This target is an acylphosphatase from Motilimonas, and the sequence shown may be one domain of it.

Target sequence: MAHIGVEVLVSGVVQGVGFRFFTTREAEKLEITGHVSNLADGDVRVEAYGDPANIKTLLAWLEHGPNSAKVAHLVAKEIPFKQVHAFTVE

Starting binder, the first template: MVLHEEVADSSSGLRIRVRFFASGTLRIGITSLRRGREVGYIVAPLPERFAKRLIEEVKEIHRREAPAGDVSAILRALKRAVKAAQRRLARAQQ

Structure prediction before any mutation:
Amino acid sequence: MAHIGVEVLVSGVVQGVGFRFFTTREAEKLEITGHVSNLADGDVRVEAYGDPANIKTLLAWLEHGPNSAKVAHLVAKEIPFKQVHAFTVE
Amino acid sequence: MVLHEEVADSSSGLRIRVRFFASGTLRIGITSLRRGREVGYIVAPLPERFAKRLIEEVKEIHRREAPAGDVSAILRALKRAVKAAQRRLARAQQ
């Protein structure tokens, strides 16, 4: 299967609760590359590249996040695959 | 449990499926029929102060997948689903 990319915006109580750390951990388990960042408006943005099945698993996790977070709203959009070598916090 | 669902296809080859769940959550999925997969989705609670935001997000997904395509059938299905969900929430609060 060809790899895909997704862009995800996560809203709610999602900053200052370990969201980026746990997202990195989940992505690494799933062999997903990309990055996660906090946005100025309080949202978290995830850019993820990998196998479609593993991306689907990550998305399902992001809909709830870590126990310390409260995800109120999520938007996911497919984007073109980009070759990157790791999953980082930005 | 799904309490309400709307489905529509655009002439541009995109399908919207909007489901409202007993949890109070709306899930809006957009599938590319040509590519055979969901190319974007939104999960949000209702009643939604974000109705305008939902419309703009659906338009953006549509524009990425079918920039010249007519989005009107997709938006009509979204609006019907949002109205139905709002009515259900209003009744539950009476």

When this post says a change helped or hurt binding, it is reporting a computed prediction; the structures are modelled too, and nothing here was measured.

### Candidate 1: E38L + I42R + E57A

Adding E38L + I42R + E57A to the starting design was unfavorable for predicted binding, by a wide margin. Two of the positions sit on the binder's strand 4: E38 only grazed the target's E78, while I42 rested against the target's V75. The third, E57 on helix 1, also touched V75 and formed a salt bridge with the target's K77. With all three replaced, the model gave no reliable placement for the binder. One likely factor is that alanine has no charge with which to keep the K77 salt bridge. The template stayed as it was.

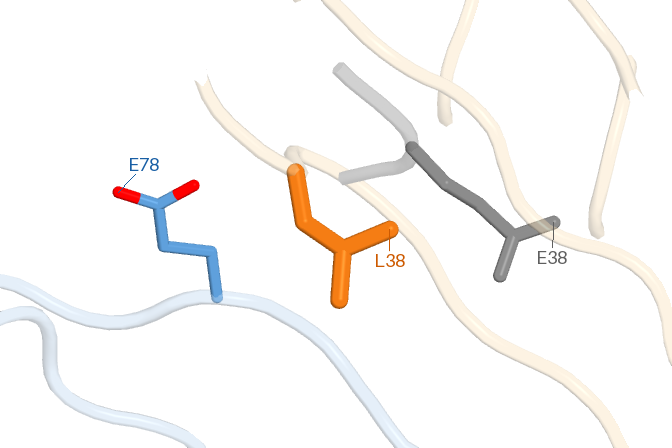
Close-up of E38L, with the old side chain in gray, the new one in orange and the target's E78 in blue. Throughout, dashed lines are the polar contacts of just the one model drawn; the text goes by what most predictions agree on, which may be fewer bonds.

### Candidate 2: Y41F + I42Q + V43K

The Y41F + I42Q + V43K change hurt predicted binding badly. All three residues are neighbors on strand 4. Y41 lay against the target's L59, L74 and A76 and hydrogen-bonded to its E63, while its backbone paired with that of A76. I42 covered V75, and V43 paired backbone to backbone with the target's L74. None of these contacts could be confirmed afterward, because the new pose was not trustworthy. Phenylalanine keeps tyrosine's ring but lacks its hydroxyl, so losing the E63 hydrogen bond may have contributed. The starting design remained the template.

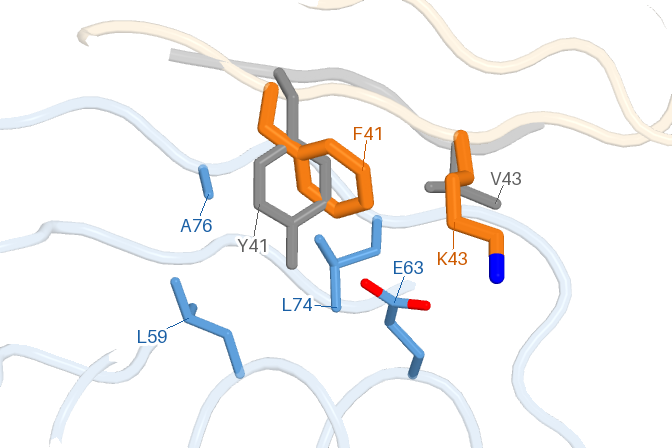
Close-up of Y41F and V43K, laid onto the template's pose, with the target's L59, E63, L74 and A76.

### Candidate 3: R35K + P45R

R35K + P45R was favorable for binding by prediction, and the gain was large. In a loop, R35 had formed a salt bridge with the target's E78; as lysine, it made only slight contact there. At the end of strand 4, P45 had done little more than brush the target's A72. As arginine, its side chain hydrogen-bonded to the target's H64 and to the backbone of E63 and V71, while its own backbone paired with A72. Helix 1's E57 also gained contact with the target's H73. Arginine's long, polar side chain can form hydrogen bonds that proline's cannot, which probably helped, though the two changes were not tested apart. Both carried forward into a new template.

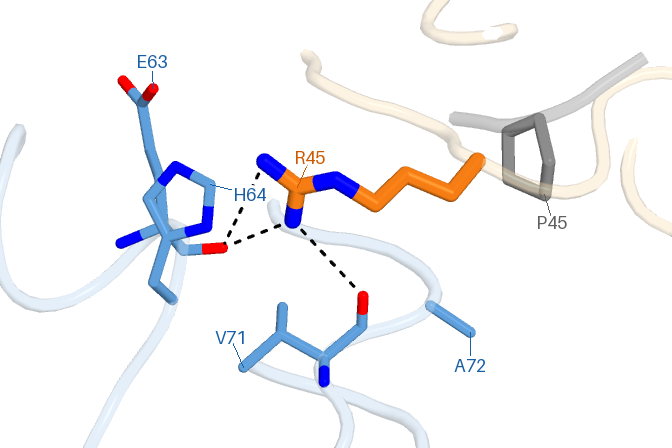
Close-up of P45R with the target's E63, H64, V71 and A72.

### Candidate 4: I42V + L54P

When I42V + L54P was introduced into the new template, predicted binding to the target declined sharply. I42 still covered the target's V75 from strand 4, and L54, on helix 1, rested against the target's H73. Neither contact could be read with confidence afterward. Proline tends to disrupt helices, so L54P is a plausible source of trouble, but valine is also smaller than isoleucine and the pair cannot be separated. Neither change was kept.

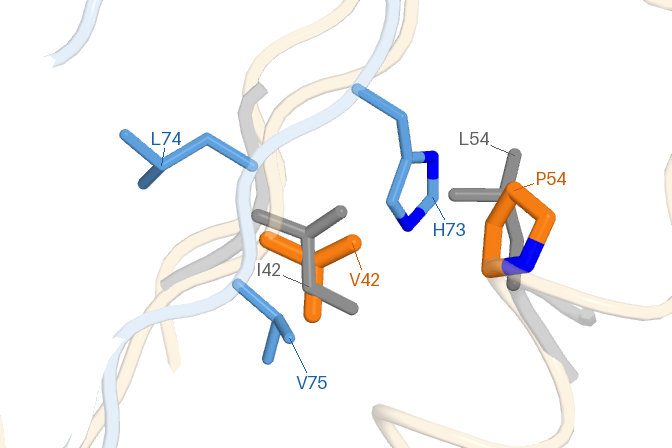
Close-up of I42V and L54P, laid onto the template's pose, with the target's H73, L74 and V75.

### Candidate 5: E38K + R53E

Relative to the template, E38K + R53E greatly weakened the predicted association with the target. E38 made only marginal contact with the target's E78. R53, on helix 1, was far busier: it hydrogen-bonded to the target's S11, formed a salt bridge with D43 and lay against H73. The candidate's pose was too uncertain to show what replaced those contacts. Glutamate would put a negative charge near the negative D43, a likely reason for the drop. The template was unchanged.

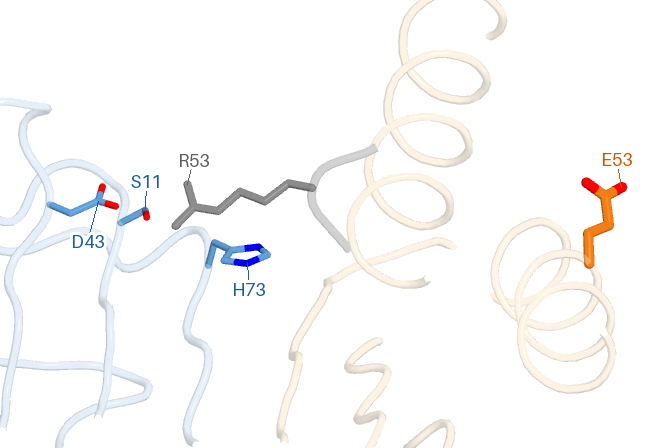
Close-up of R53E, laid onto the template's pose, with the target's S11, D43 and H73.

### Candidate 6: R45P + H62W

R45P + H62W was computed against the template, and the predicted outcome was strongly negative for binding. This time the contacts could be read. With proline back at 45, the hydrogen bonds to the target's E63, H64, V71 and A72 were gone, leaving only a light touch on A72. H62, on helix 1, had no lasting contact with the target, and neither did its tryptophan replacement. Elsewhere, V43 lost its contact with E63 and R64 lost its contact with K77, while E60 gained a salt bridge with K77. The missing hydrogen bonds at 45 are the likeliest cause, though H62W came along with them. R45 stayed in the template.

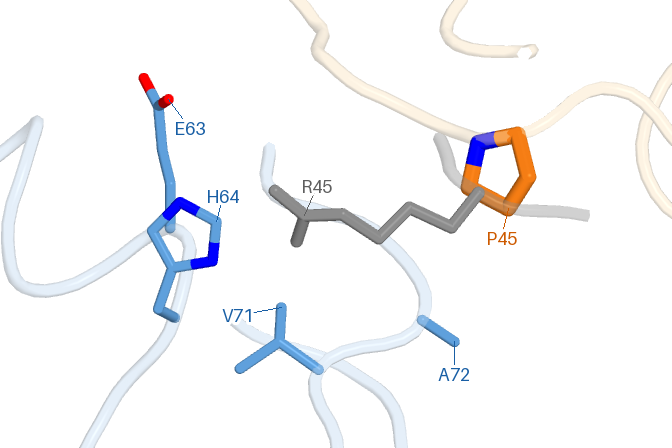
Close-up of R45P with the target's E63, H64, V71 and A72.

### Candidate 7: R37K + Y41R + I61A

For R37K + Y41R + I61A, the predicted effect on binding was unfavorable, and heavily so. R37, on strand 4, formed a salt bridge with the target's E78. Y41 touched L59, E63, L74 and A76 and hydrogen-bonded to E63, and I61 on helix 1 lay against K77. The model could not place this candidate dependably. Arginine at 41 swaps an aromatic ring for a charged chain beside the nonpolar L59, L74 and A76, which may suit that patch poorly. All three changes were dropped.

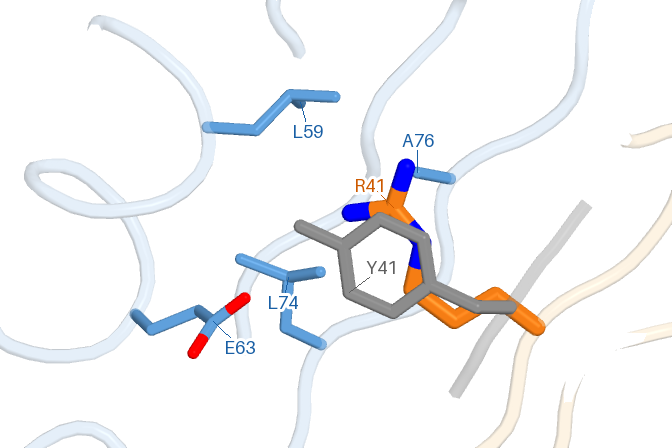
Close-up of Y41R, laid onto the template's pose, with the target's L59, E63, L74 and A76.

### Candidate 8: Y41F + E57F

The Y41F + E57F change was predicted to hurt binding, again by a large margin. Y41 held its usual place against the target's L59, E63, L74 and A76. In this template, E57 hydrogen-bonded to the target's H73 and also touched V75. No dependable pose emerged with two phenylalanines in place. Neither can form a side-chain hydrogen bond, so the links to E63 and H73 would both be lost, a reasonable if partial explanation. The template held.

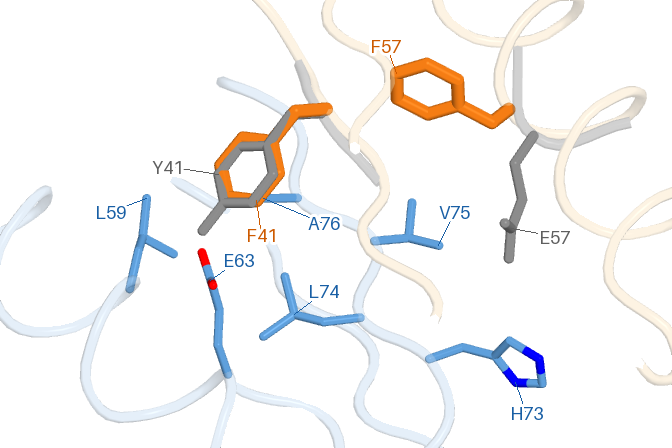
Close-up of Y41F and E57F with the target's L59, E63, H73, L74, V75 and A76.

### Candidate 9: K35Y + G40E + Y41P

K35Y + G40E + Y41P was very unfavorable for predicted binding. K35 made slight contact with the target's E78, and G40, on strand 4, did the same with A76 and K77. Y41 carried much more, including backbone pairing with A76. The resulting placement could not be trusted. Proline fits poorly within a paired strand, so Y41P probably did much of the damage, but the contacts cannot rule out the other two. Nothing was carried forward.

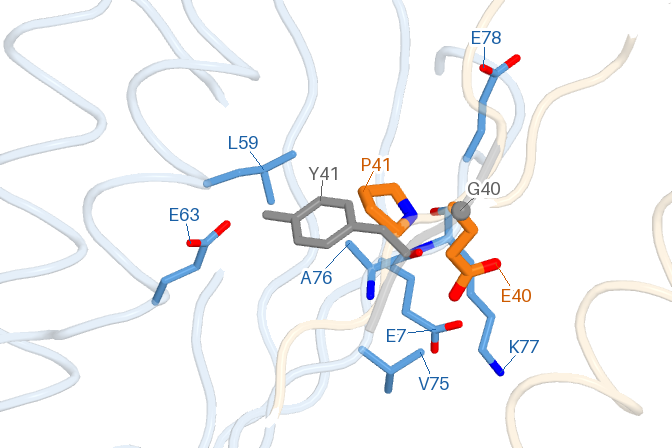
Close-up of G40E and Y41P, laid onto the template's pose, with the target's E7, L59, E63, V75, A76, K77 and E78.

### Candidate 10: R37H + L54E

When R37H + L54E was introduced into the template, predicted binding fell steeply. R37 had its salt bridge with the target's E78, and L54 lay against H73. Both contacts became unreadable in an unreliable pose. Histidine is shorter than arginine and often uncharged, so it would be a weaker partner for E78; that may be part of the story. The template was kept.

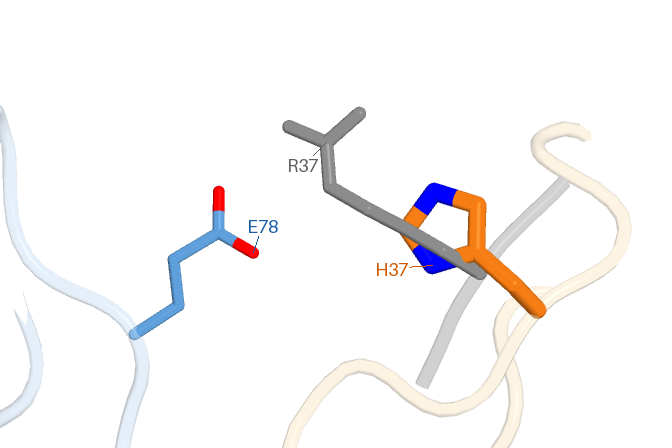
Close-up of R37H, laid onto the template's pose, with the target's E78.

### Candidate 11: R37K + Y41L

Relative to the template, R37K + Y41L markedly weakened the predicted association with the target. Lysine keeps the positive charge that R37 offered the target's E78. Leucine keeps some of Y41's greasy bulk against L59, L74 and A76, but has neither the ring nor the hydroxyl that reached E63. The model again failed to settle on a firm pose. The lost hydroxyl is the more obvious deficit, although R37K may have added to it. Both changes were set aside.

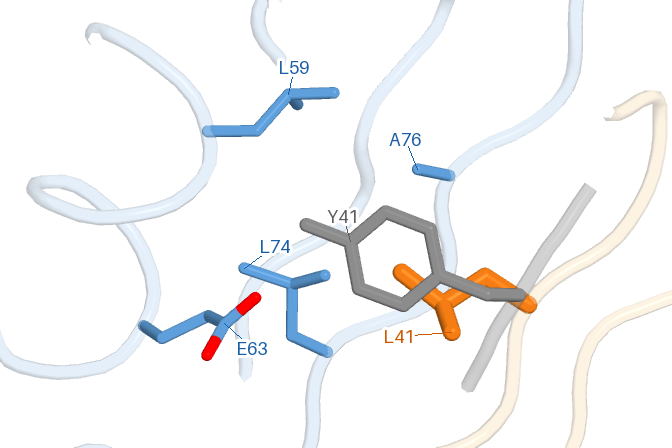
Close-up of Y41L, laid onto the template's pose, with the target's L59, E63, L74 and A76.

### Candidate 12: I42M + R53D + L54F

I42M + R53D + L54F was computed against the template, and the prediction was negative for binding, a clear drop but not among the steepest. Methionine at 42 still covered the target's V75. On helix 1, D53 kept none of R53's contacts with S11, D43 and H73, and F54 no longer held H73. E57 traded its hydrogen bond to H73 for a salt bridge with K77, while V43 lost contact with E63 and R45 with A72. Aspartate's negative charge would be unwelcome near D43, which probably explains part of the loss. The template did not change.

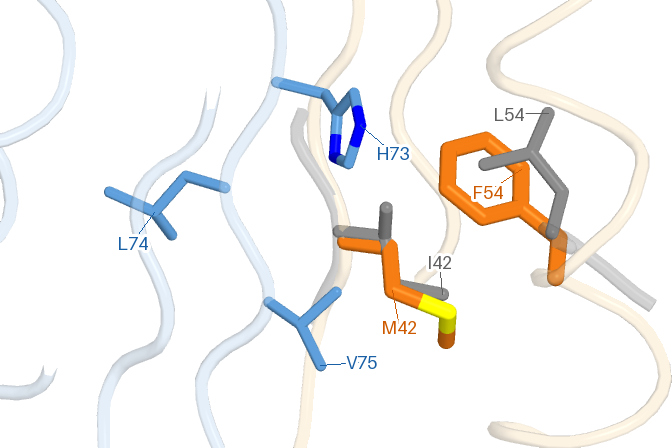
Close-up of I42M and L54F with the target's H73, L74 and V75.

### Candidate 13: V39I + I42A + A92E

For V39I + I42A + A92E, the predicted effect on binding was unfavorable, with a large loss. V39, on strand 4, paired backbone to backbone with the target's E78, and I42 covered V75. A92, on helix 2, had no lasting contact with the target. No trustworthy pose came back. Alanine is much smaller than isoleucine and would cover less of V75, a possible contributor. The template went on unaltered.

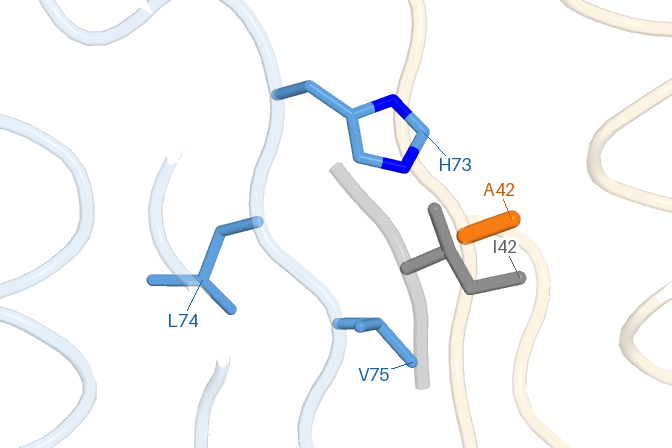
Close-up of I42A, laid onto the template's pose, with the target's H73, L74 and V75.

### Candidate 14: G40Y + R53K + E57I

The G40Y + R53K + E57I change was predicted to hurt binding severely. G40 skimmed the target's A76 and K77, R53 engaged S11, D43 and H73, and E57 hydrogen-bonded to H73. Afterward, the binder's position was too uncertain to compare. Lysine preserves the charge at 53, so charge alone does not account for the result. Isoleucine at 57 cannot form the hydrogen bond to H73, which may matter. None of the three was kept.

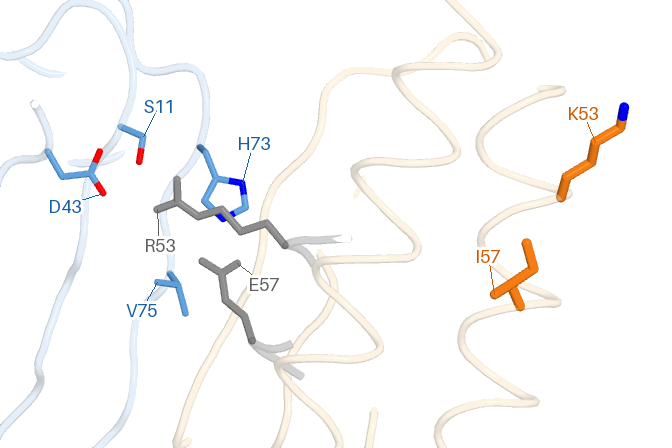
Close-up of R53K and E57I, laid onto the template's pose, with the target's S11, D43, H73 and V75.

### Candidate 15: R37Q + L54D

R37Q + L54D was highly unfavorable for predicted binding. R37's salt bridge with the target's E78 and L54's contact with H73 were both in play, and neither could be traced in the doubtful pose that followed. Glutamine is uncharged and cannot form that salt bridge, a plausible part of the loss. The template stood.

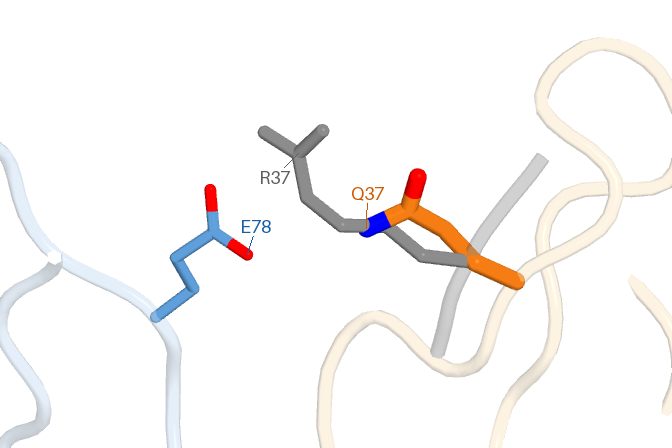
Close-up of R37Q, laid onto the template's pose, with the target's E78.

### Candidate 16: K35R + K79R + Q86Y

When K35R + K79R + Q86Y was introduced into the template, predicted binding to the target improved greatly. R35 regained the salt bridge with the target's E78. On helix 2, K79 and Q86 had made no lasting contact. As arginine, 79 formed a salt bridge with the target's D43 and lay against L9 and V75; as tyrosine, 86 covered A72 and H73 and hydrogen-bonded to the backbone of A72.

The binder also shifted on the target. S72 gained a hydrogen bond to K77, and L75 touched V75 and K77, while R45's packing on A72, F50's contact with H73 and R53's hydrogen bond to S11 were lost. The added charge pairing and aromatic contact probably helped, but no single change can claim the gain. All three entered the template.

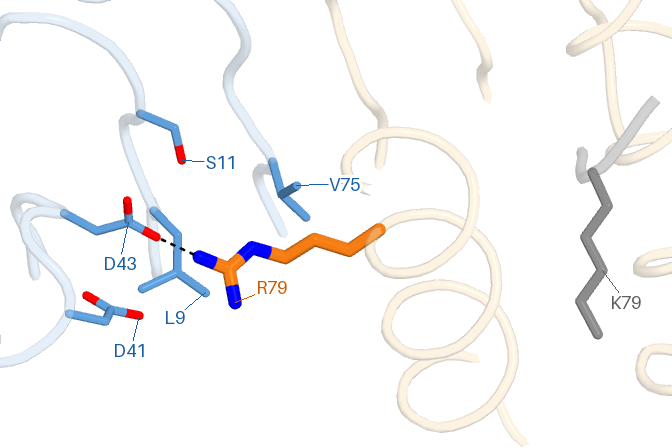
Close-up of K79R, with the previous binder laid onto the new pose, and the target's L9, S11, D41, D43 and V75.

### Candidate 17: A44Q + R45S + Y86Q

Relative to the template, A44Q + R45S + Y86Q strongly weakened the predicted association with the target. A44 had only skimmed the target's A72 and H73, but R45 and Y86 each held several contacts there. All three replacements ended without lasting contact, and the binder shifted again, costing S72 and L75 their contacts too. Serine is much shorter than arginine, and glutamine lacks tyrosine's ring, so both probably left gaps. The changes were rejected.

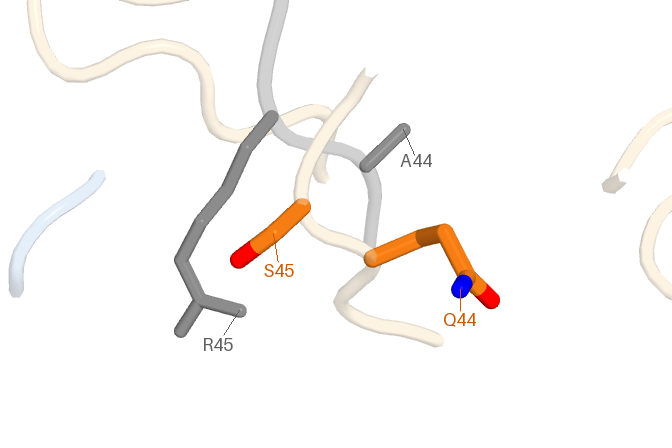
Close-up of A44Q and R45S, with the previous binder laid onto the new pose and no target residues drawn.

### The final design

The best design overall was candidate 16. It differs from the starting binder by P45R, K79R and Q86Y; position 35 went to lysine and back to arginine.

Final binder: MVLHEEVADSSSGLRIRVRFFASGTLRIGITSLRRGREVGYIVARLPERFAKRLIEEVKEIHRREAPAGDVSAILRALRRAVKAAYRRLARAQQ

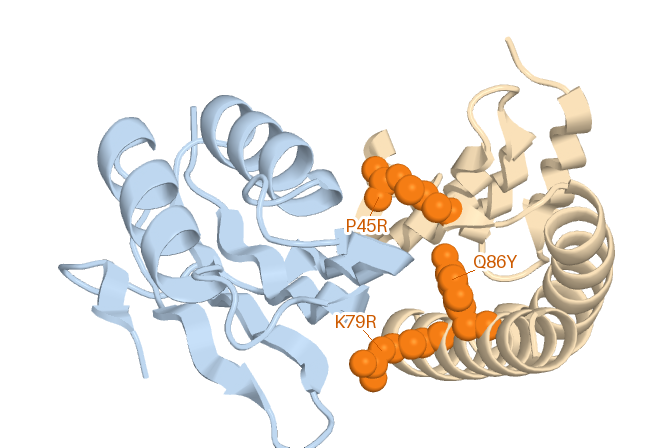
The whole final complex, with the target in pale blue, the binder in pale orange and the side chains that differ from the start as orange spheres.

### What this target wants from a binder

The predictions favor a strand that pairs with the target's 72–78 stretch, backed by a helix that adds charged and aromatic contacts. On strand 4, position 41 is best served by tyrosine, whose ring meets L59, L74 and A76 and whose side chain hydrogen-bonds to E63. Phenylalanine, leucine, arginine and proline all appeared in losing candidates, though always with other changes.

Position 37 favors arginine facing E78. Lysine, histidine and glutamine all went with large losses, so positive charge alone may not be enough. Position 45 also favors arginine, for its hydrogen bonds around E63, H64 and V71; proline and serine both coincided with their loss. At 42, isoleucine over V75 was never bettered, but every replacement had company, so its exact requirement is unclear. Position 35 is open: arginine makes the salt bridge with E78, yet lysine was part of a favorable candidate.

On helix 2, the final model favors positive side chains at 79 and 83 near D43, and an aromatic one at 86 over A72 and H73. Helix 1 positions 53, 54 and 57 mattered in the earlier pose but make no listed contacts in the final one, so their lessons may not transfer.

The predictions advise against acidic side chains near D43, proline within the pairing strand, and short or uncharged replacements where arginine meets the target's acidic residues.